The target is an anti-sigma factor antagonist from Nocardia.

Target sequence: MSADGKARELEAVARSVDSTRVLSITGEIDMASAPRFQAVVDEALREQPAALVIDLSQVEFFGSAGLSVLLVAAESVPQGKLRVVASPPVRRPIEVTGLDKLLSVFNTVDDALAA

Starting minibinder sequence: SLVAIPFRDELGKYKANVYDLSSRKFLLKGREYLGEIKDVEDNNYTFRMDEKKREVTFEDEKGKKYTFKVN

A model of the two together, with the target as the first chain:
């Protein structure tokens, strides 16, 4: 069955696994949705989890505005606290910009949780 | 080394963040510039850092260059 229910709008679902918060994002992250992306990330961090996993594996488009949100978030927390799950289309921009040196990137949520 | 991310904000303005990994500081944070840059996902960004001049240069898809002093 197609992934038709969200029609490209950004959706965010949060859950906790032990002391780690997992924020799962679907849809598109571009200049229009980046403020909402930033808001949900900021809210998750205000809960002061031991770690935050941002799951972008289902994100259909991830533009430079989203990279900016990740950079600001990664700078604001201790190294190792922010973990990102990314498919190749999202992982490549993170690597090309060098952002992977400021945050950890994983292929799956399970890997990010085991870190 | 530097992390440089040109982007468009929600108002459509062209901005850039430049972050220095070694000093752990923004050299540029939300610096506005006039121009247009391909989205990083399309991967035609041109980024050059000249440490002696302390400059970062971005190039848009039309070949126009934008240079920022850092520090």
């Amino acid at each position: 069955m197609s992934a038709d229910g969200k029609a490209r709008e950004l959706e965010a679902v949060a859950r906790s696994v032990d002391s780690t918060r997992v924020l799962s994002i679907t849809g598109e992250i571009d200049m229009a949705s980046a403020p909402r992306f930033q808001a949900v990330v900021d809210e998750a961090l205000r809960e002061q989890p031991a770690a935050l996993v941002i799951d972008l594996s289902q994100v259909e488009f991830f533009g430079s505005a989203g990279l900016s949100v990740l950079l600001v978030a990664a700078e604001s927390v201790p190294q190792g606290k922010l973990r990102v799950v990314a498919s190749p289309p999202v992982r490549r921009p993170i690597e090309v910009t060098g952002l992977d040196k400021l945050l950890s990137v994983f292929n799956t949520v399970d890997d990010a949780l085991a870190a | 080394s530097l992390v440089a991310i040109p982007f468009r904000d929600e108002l459509g303005k062209y901005k850039a963040n430049v972050y220095d990994l070694s000093s752990r500081k923004f050299l540029l944070k939300g610096r506005e510039y006039l121009g247009e840059i391909k989205d990083v996902e399309d991967n035609n960004y041109t980024f050059r850092m000249d440490e002696k001049k302390r400059e970062v240069t971005f190039e848009d898809e039309k070949g126009k260059k934008y240079t920022f002093k850092v520090n």

All structures and binding changes reported here are computational predictions, not experimental observations.

## Mutant 1: p.Ala4His and p.Ile5His

In the binder's first strand, Ala4 grazes target Thr97, while Ile5 rests against target Leu67, Ser68, Leu71 and Thr97. Introduced together, p.Ala4His and p.Ile5His are a large setback for predicted binding. No reliable binding pose emerges. A polar ring probably suits the leucine-rich surface less well than isoleucine, although the edits are not tested separately.

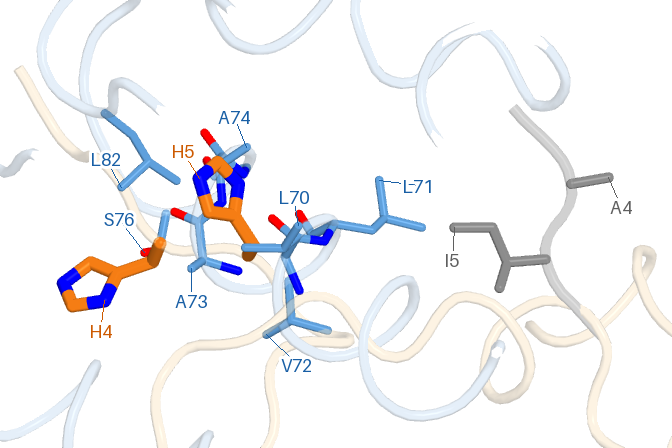
Edits p.Ala4His and p.Ile5His are overlaid on the earlier pose, with old side chains gray, new ones orange and target residues, including Leu71, Val72 and Glu75, blue. Throughout, dashed lines are the polar contacts of just the one model drawn; the description keeps to bonds found in a majority of the models.

## Mutant 2: p.Ala4Gln and p.Asn17His

Binder Asn17, in the second strand, hydrogen-bonds to target Ser68 and touches Leu71, while binder Ala4 makes only marginal contact. Once p.Ala4Gln and p.Asn17His are made, the binder is expected to grip far more loosely than the starting design. Its placement becomes uncertain. Histidine may fail to reproduce the hydrogen bond, but the glutamine could also contribute.

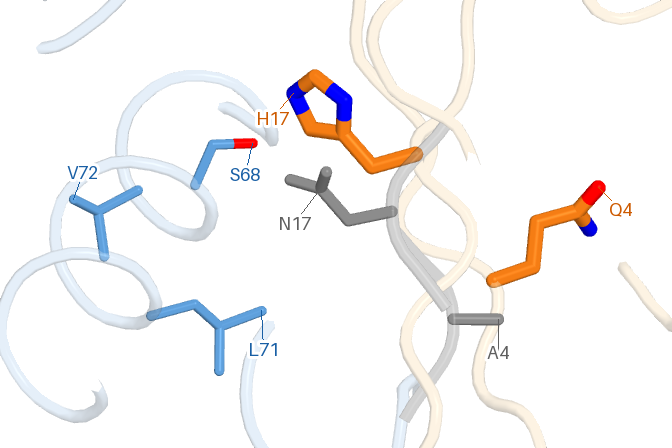
Edits p.Ala4Gln and p.Asn17His are shown with target Ser68, Leu71 and Val72.

## Mutant 3: p.Gly12Asn

Binder Gly12, in the second strand, lightly brushes target Met31. Predicted affinity after p.Gly12Asn is reduced. The complex cannot be modelled with confidence, so contacts offer no explanation. The position may need glycine's small size or backbone freedom.

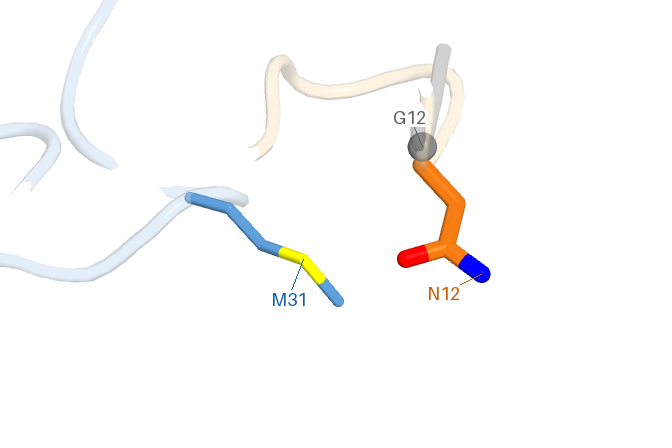
Edit p.Gly12Asn is shown with target Met31.

## Mutant 4: p.Ile5Met and p.Tyr19Ile

Binder Tyr19, in the second strand, lies against target Leu71, Glu75 and Leu102, sharing Leu71 with binder Ile5. For p.Ile5Met with p.Tyr19Ile, the computed verdict is much worse binding. No dependable pose is found. Both replacements are hydrophobic, which suggests that shape also matters at one or both positions.

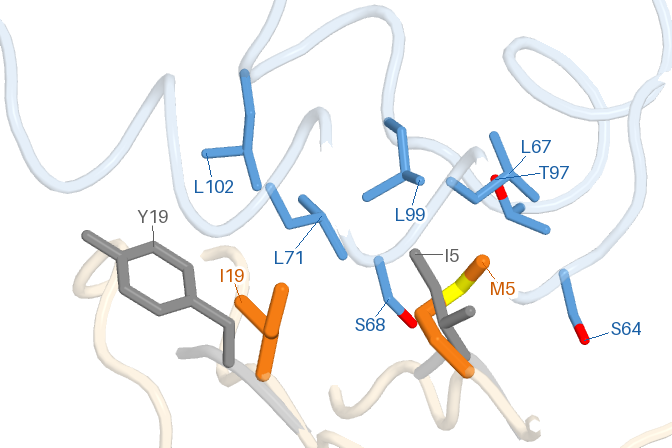
Edits p.Ile5Met and p.Tyr19Ile are shown with target residues including Leu67, Leu71 and Leu102.

## Mutant 5: p.Arg8Gln and p.Thr57Ile

Binder Arg8, in the first strand, touches Met31 in a target loop, whereas binder Thr57, in the fifth strand, has no stable target contact. With p.Arg8Gln and p.Thr57Ile on the binder, predicted binding is sharply up on the starting design. Both edits are carried forward.

Gln8 keeps the Met31 contact, and Ile57 still makes no lasting one. Elsewhere, binder Val40 meets target Thr97, and binder Glu41 gains a salt bridge to target Arg92 and contact with Pro93. Isoleucine may stabilize its strand, or removing a positive charge may alter how the binder settles, but neither edit can be credited alone.

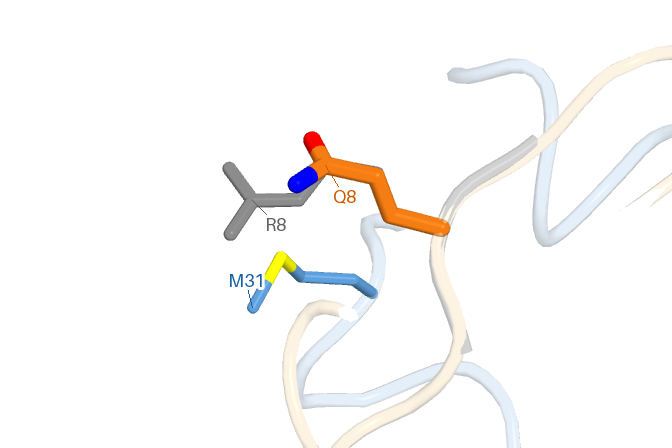
Edit p.Arg8Gln is shown with target Met31.

## Mutant 6: p.Phe7Ser and p.Asn17Arg

Binder Phe7, in the first strand, covers the target's helical Ser64, Ala65 and Ser68, and binder Asn17 hydrogen-bonds to that same Ser68. Introduced into the best design so far, p.Phe7Ser and p.Asn17Arg are a major setback for modelled binding. The binder has no convincing pose. Serine probably leaves these small helix residues uncovered, and arginine may be too long to replace asparagine.

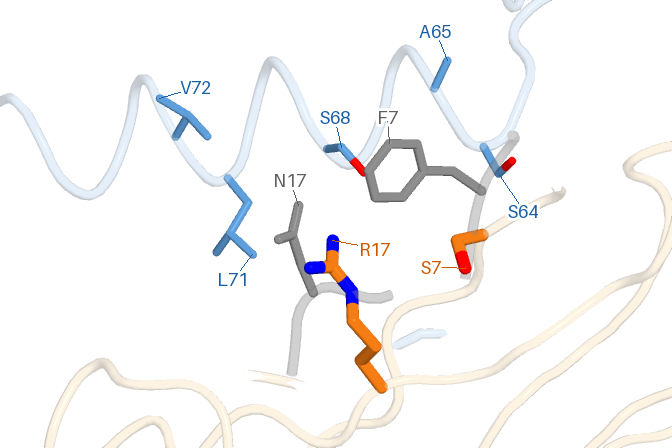
Edits p.Phe7Ser and p.Asn17Arg are shown with target residues including Ser64, Ala65 and Ser68.

## Mutant 7: p.Gly12Pro

Binder Gly12 makes only glancing contact with target Met31. Once p.Gly12Pro is made, the binder is predicted to hold the target far more loosely than the best design so far.

Pro12 has no persistent target contact, and binder Leu11 now meets Met31. Binder Glu10 loses target Pro35, binder Val40 loses target Leu67, and the Glu41 salt bridge to target Arg92 disappears. Proline's rigid ring may distort the strand, and the result with asparagine likewise suggests a preference for glycine.

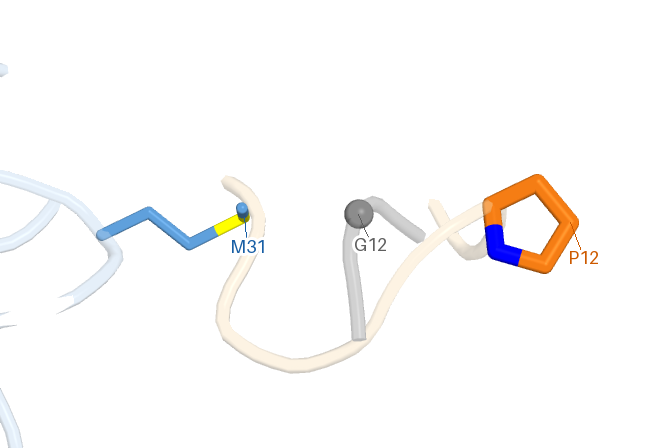
Edit p.Gly12Pro is shown with target Met31.

## Mutant 8: p.Leu2Arg and p.Tyr19Phe

Binder Leu2, in the first strand, skims target Thr97, while binder Tyr19 contacts target Leu71, Glu75 and Leu102. Computed affinity after p.Leu2Arg and p.Tyr19Phe is greatly reduced.

Both new residues keep the old contacts, yet binder Ile5 loses target Thr97, and binder Val40 loses target Leu67 and Thr97. The missing tyrosine hydroxyl or the added arginine may shift the binder, but contacts at the edited sites do not explain the loss.

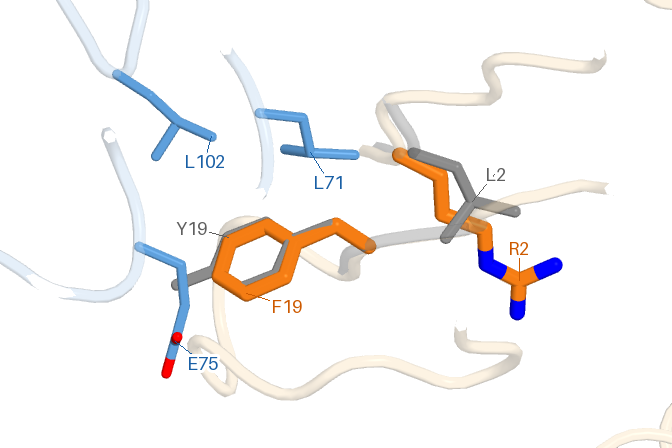
Edits p.Leu2Arg and p.Tyr19Phe are shown with target Leu71, Glu75 and Leu102.

## Mutant 9: p.Phe7Ala and p.Leu21Phe

Binder Phe7 lies over target Ser64, Ala65 and Ser68, and Leu21, in a binder loop, leans on target Lys101 and Leu102. For p.Phe7Ala with p.Leu21Phe, the prediction is far worse binding. No trustworthy pose results. Loss of the ring at position 7 is a plausible cause, as in mutant 6, though crowding by Phe21 is also possible.

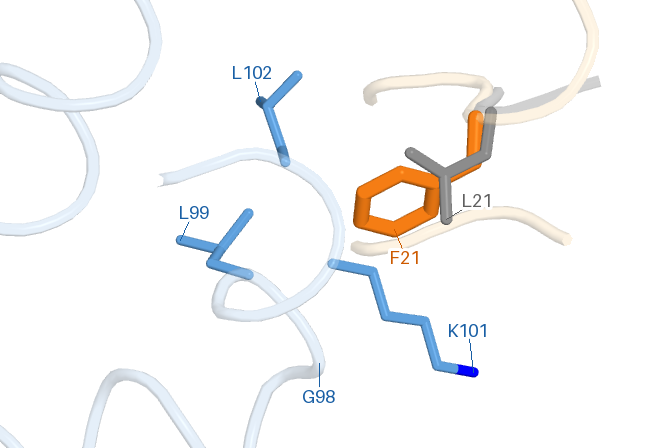
Edit p.Leu21Phe is shown with target Gly98, Leu99, Lys101 and Leu102.

## Mutant 10: p.Ile5Lys and p.Phe7Gln

In the best design so far, Ile5 touches target Ser64, Leu67, Leu71 and Thr97, beside the patch covered by binder Phe7. With p.Ile5Lys and p.Phe7Gln on the binder, predicted binding is steeply down. The bound arrangement is unresolved. Charged and polar side chains would probably be costly to bury where the nonpolar pair sits.

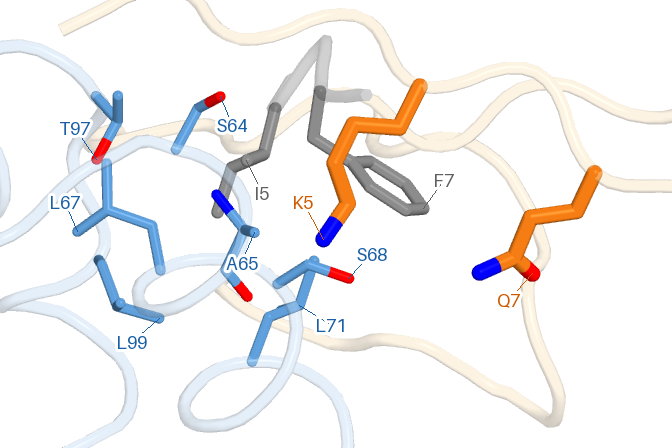
Edits p.Ile5Lys and p.Phe7Gln are overlaid on the earlier pose, with target residues including Ser64, Leu67, Ser68 and Leu71.

## Mutant 11: p.Pro6Leu

Binder Pro6, in the first strand, hydrogen-bonds through its backbone to target Ser64. Introduced into this binder, p.Pro6Leu is an improvement for predicted binding and is carried forward.

Leu6 preserves the backbone bond. Binder Val3 picks up target Leu71 and binder Asn43 picks up target Ser64, although binder Val40 leaves target Leu67 and Thr97 and the Glu41 salt bridge is lost. Removing proline may let the strand settle more favorably against the target helix.

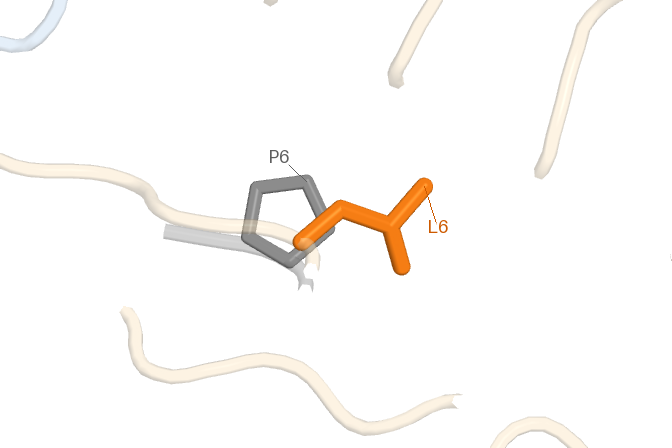
Edit p.Pro6Leu is shown, with no target residue near enough to be drawn.

## Mutant 12: p.Asp9Ile and p.Asn17Leu

Binder Asp9, in the first strand, scarcely reaches target Met31, while binder Asn17 bonds to target Ser68 and touches Leu71. Once p.Asp9Ile and p.Asn17Leu are made, the expected grip is looser than that of the best design so far.

Ile9 remains peripheral, and binder Glu10 loses target Pro35. Leu17 sits against Ser68 and Leu71, but its side chain cannot hydrogen-bond. That may explain the decline, although an effect of Ile9 is not excluded.

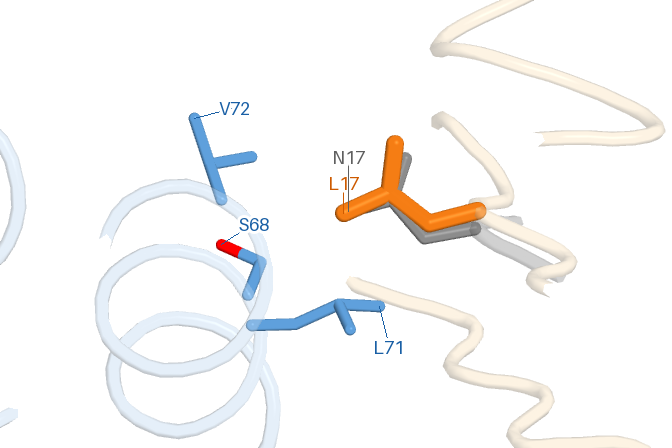
Edit p.Asn17Leu is shown with target Ser68, Leu71 and Val72.

## Mutant 13: p.Val3Asn

Binder Val3, in the first strand, nestles against target Leu71, Gly98 and Leu99. Predicted affinity after p.Val3Asn is severely reduced. The binder can no longer be placed reliably. This single edit isolates position 3, where a polar amide probably fits poorly beside the target's leucines.

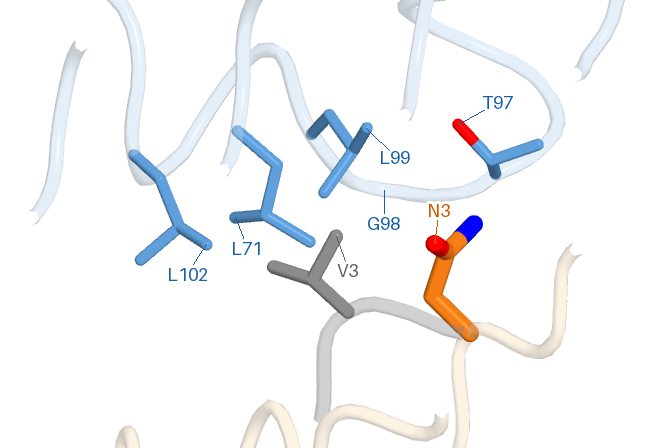
Edit p.Val3Asn is shown with target residues including Leu71, Gly98 and Leu99.

## Mutant 14: p.Glu10Ala

Glu10, in a binder loop, rests on target Pro35. For p.Glu10Ala, the computed verdict is no appreciable difference in binding, and the edit is not kept. Ala10 only grazes target Met31 and Pro35, suggesting that the glutamate contact contributes little.

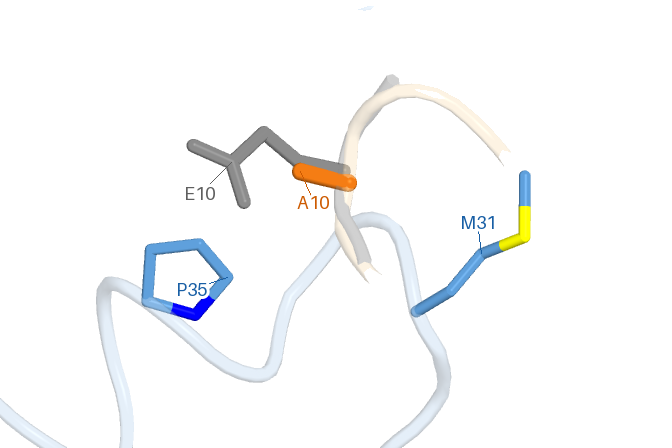
Edit p.Glu10Ala is shown with target Met31 and Pro35.

## Mutant 15: p.Ile5Asn and p.Asp9Val

Binder Ile5 contacts target Ser64, Leu67, Leu71 and Thr97, whereas binder Asp9 just brushes target Met31. With p.Ile5Asn and p.Asp9Val on the binder, modelled binding is far below that of the best design so far. No credible pose is obtained. Lost hydrophobic packing at position 5 is the likelier cause, though the accompanying edit prevents a firm assignment.

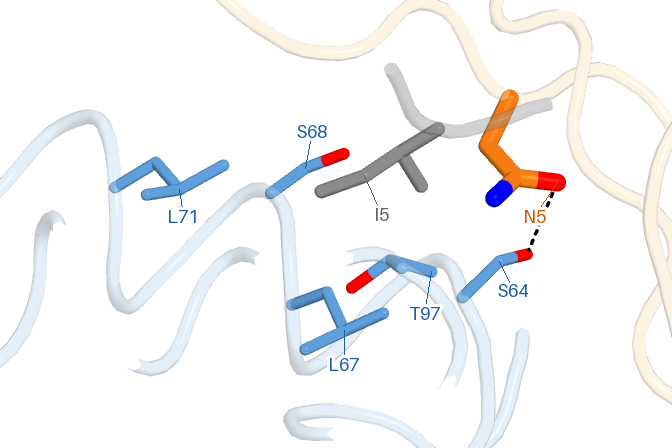
Edit p.Ile5Asn is shown with target residues including Leu67, Leu71 and Thr97.

## Mutant 16: p.Leu2Lys and p.Phe47Trp

Binder Leu2 skims target Thr97, and binder Phe47, in the fourth strand, has no stable target contact. Introduced together, p.Leu2Lys and p.Phe47Trp are an improvement for predicted binding, and both are kept.

Lys2 still only skims Thr97, and Trp47 makes no lasting contact. Binder Val3 gains target Thr97 and loses Leu99, while binder Ile5 loses Thr97. These shifts do not clearly explain the gain, which may arise indirectly through the binder's fold and cannot be assigned to either edit.

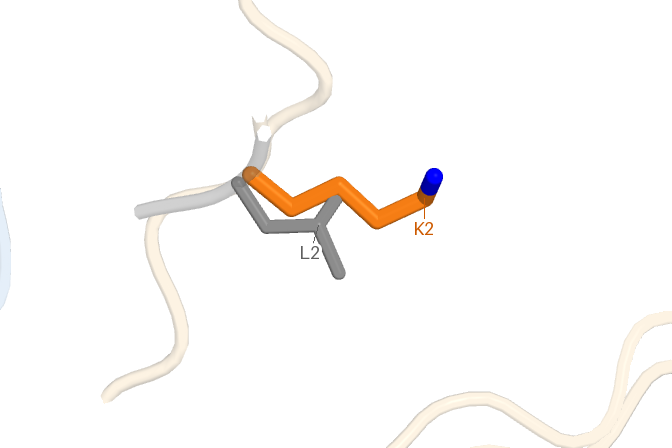
Edit p.Leu2Lys is shown, with no target residue near enough to be drawn.

## Final design and target preferences

Mutant 16 is the best design overall, carrying p.Leu2Lys, p.Pro6Leu, p.Arg8Gln, p.Phe47Trp and p.Thr57Ile. It is predicted to bind far better than the starting design, with a confidently modelled interface.

Final sequence: SKVAILFQDELGKYKANVYDLSSRKFLLKGREYLGEIKDVEDNNYTWRMDEKKREVIFEDEKGKKYTFKVN

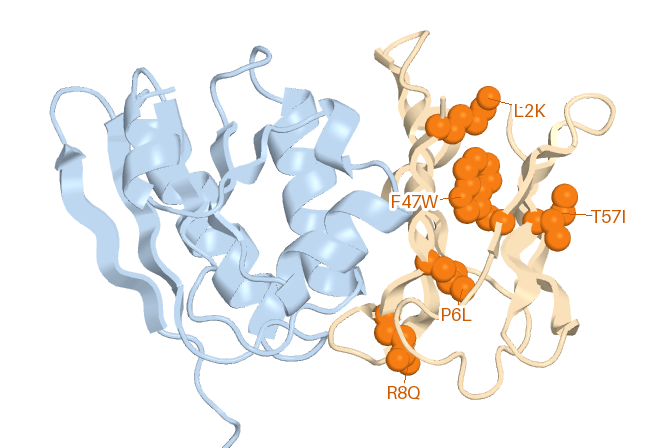
The final complex is shown with the target pale blue, the binder pale orange and side chains that differ from the start as orange spheres.

The predictions favor a binder sheet that lays nonpolar side chains across the target's helical surface from Ser64 to Glu75 and the neighboring stretch from Thr97 to Leu102. Binder Val3, Ile5, Tyr19 and Phe26 converge on target Leu71, and binder Leu21 covers target Lys101 and Leu102. Hydrogen bonds join binder Asn17 to target Ser68, and binder Asp42 and the Leu6 backbone to target Ser64.

On the binder, the favored side chains are branched and hydrophobic at positions 3 and 5, aromatic at 7, a short amide at 17 and tyrosine at 19. Of these, only position 3 is tested alone. Leucine is preferred to proline at 6, and glycine to asparagine or proline at 12, while position 10 tolerates alanine. The predictions argue against polar or charged residues at 3, 5 and 7, and against assuming that a similar side chain will serve at 5 or 19. They favor keeping this central set intact and varying the positions around it.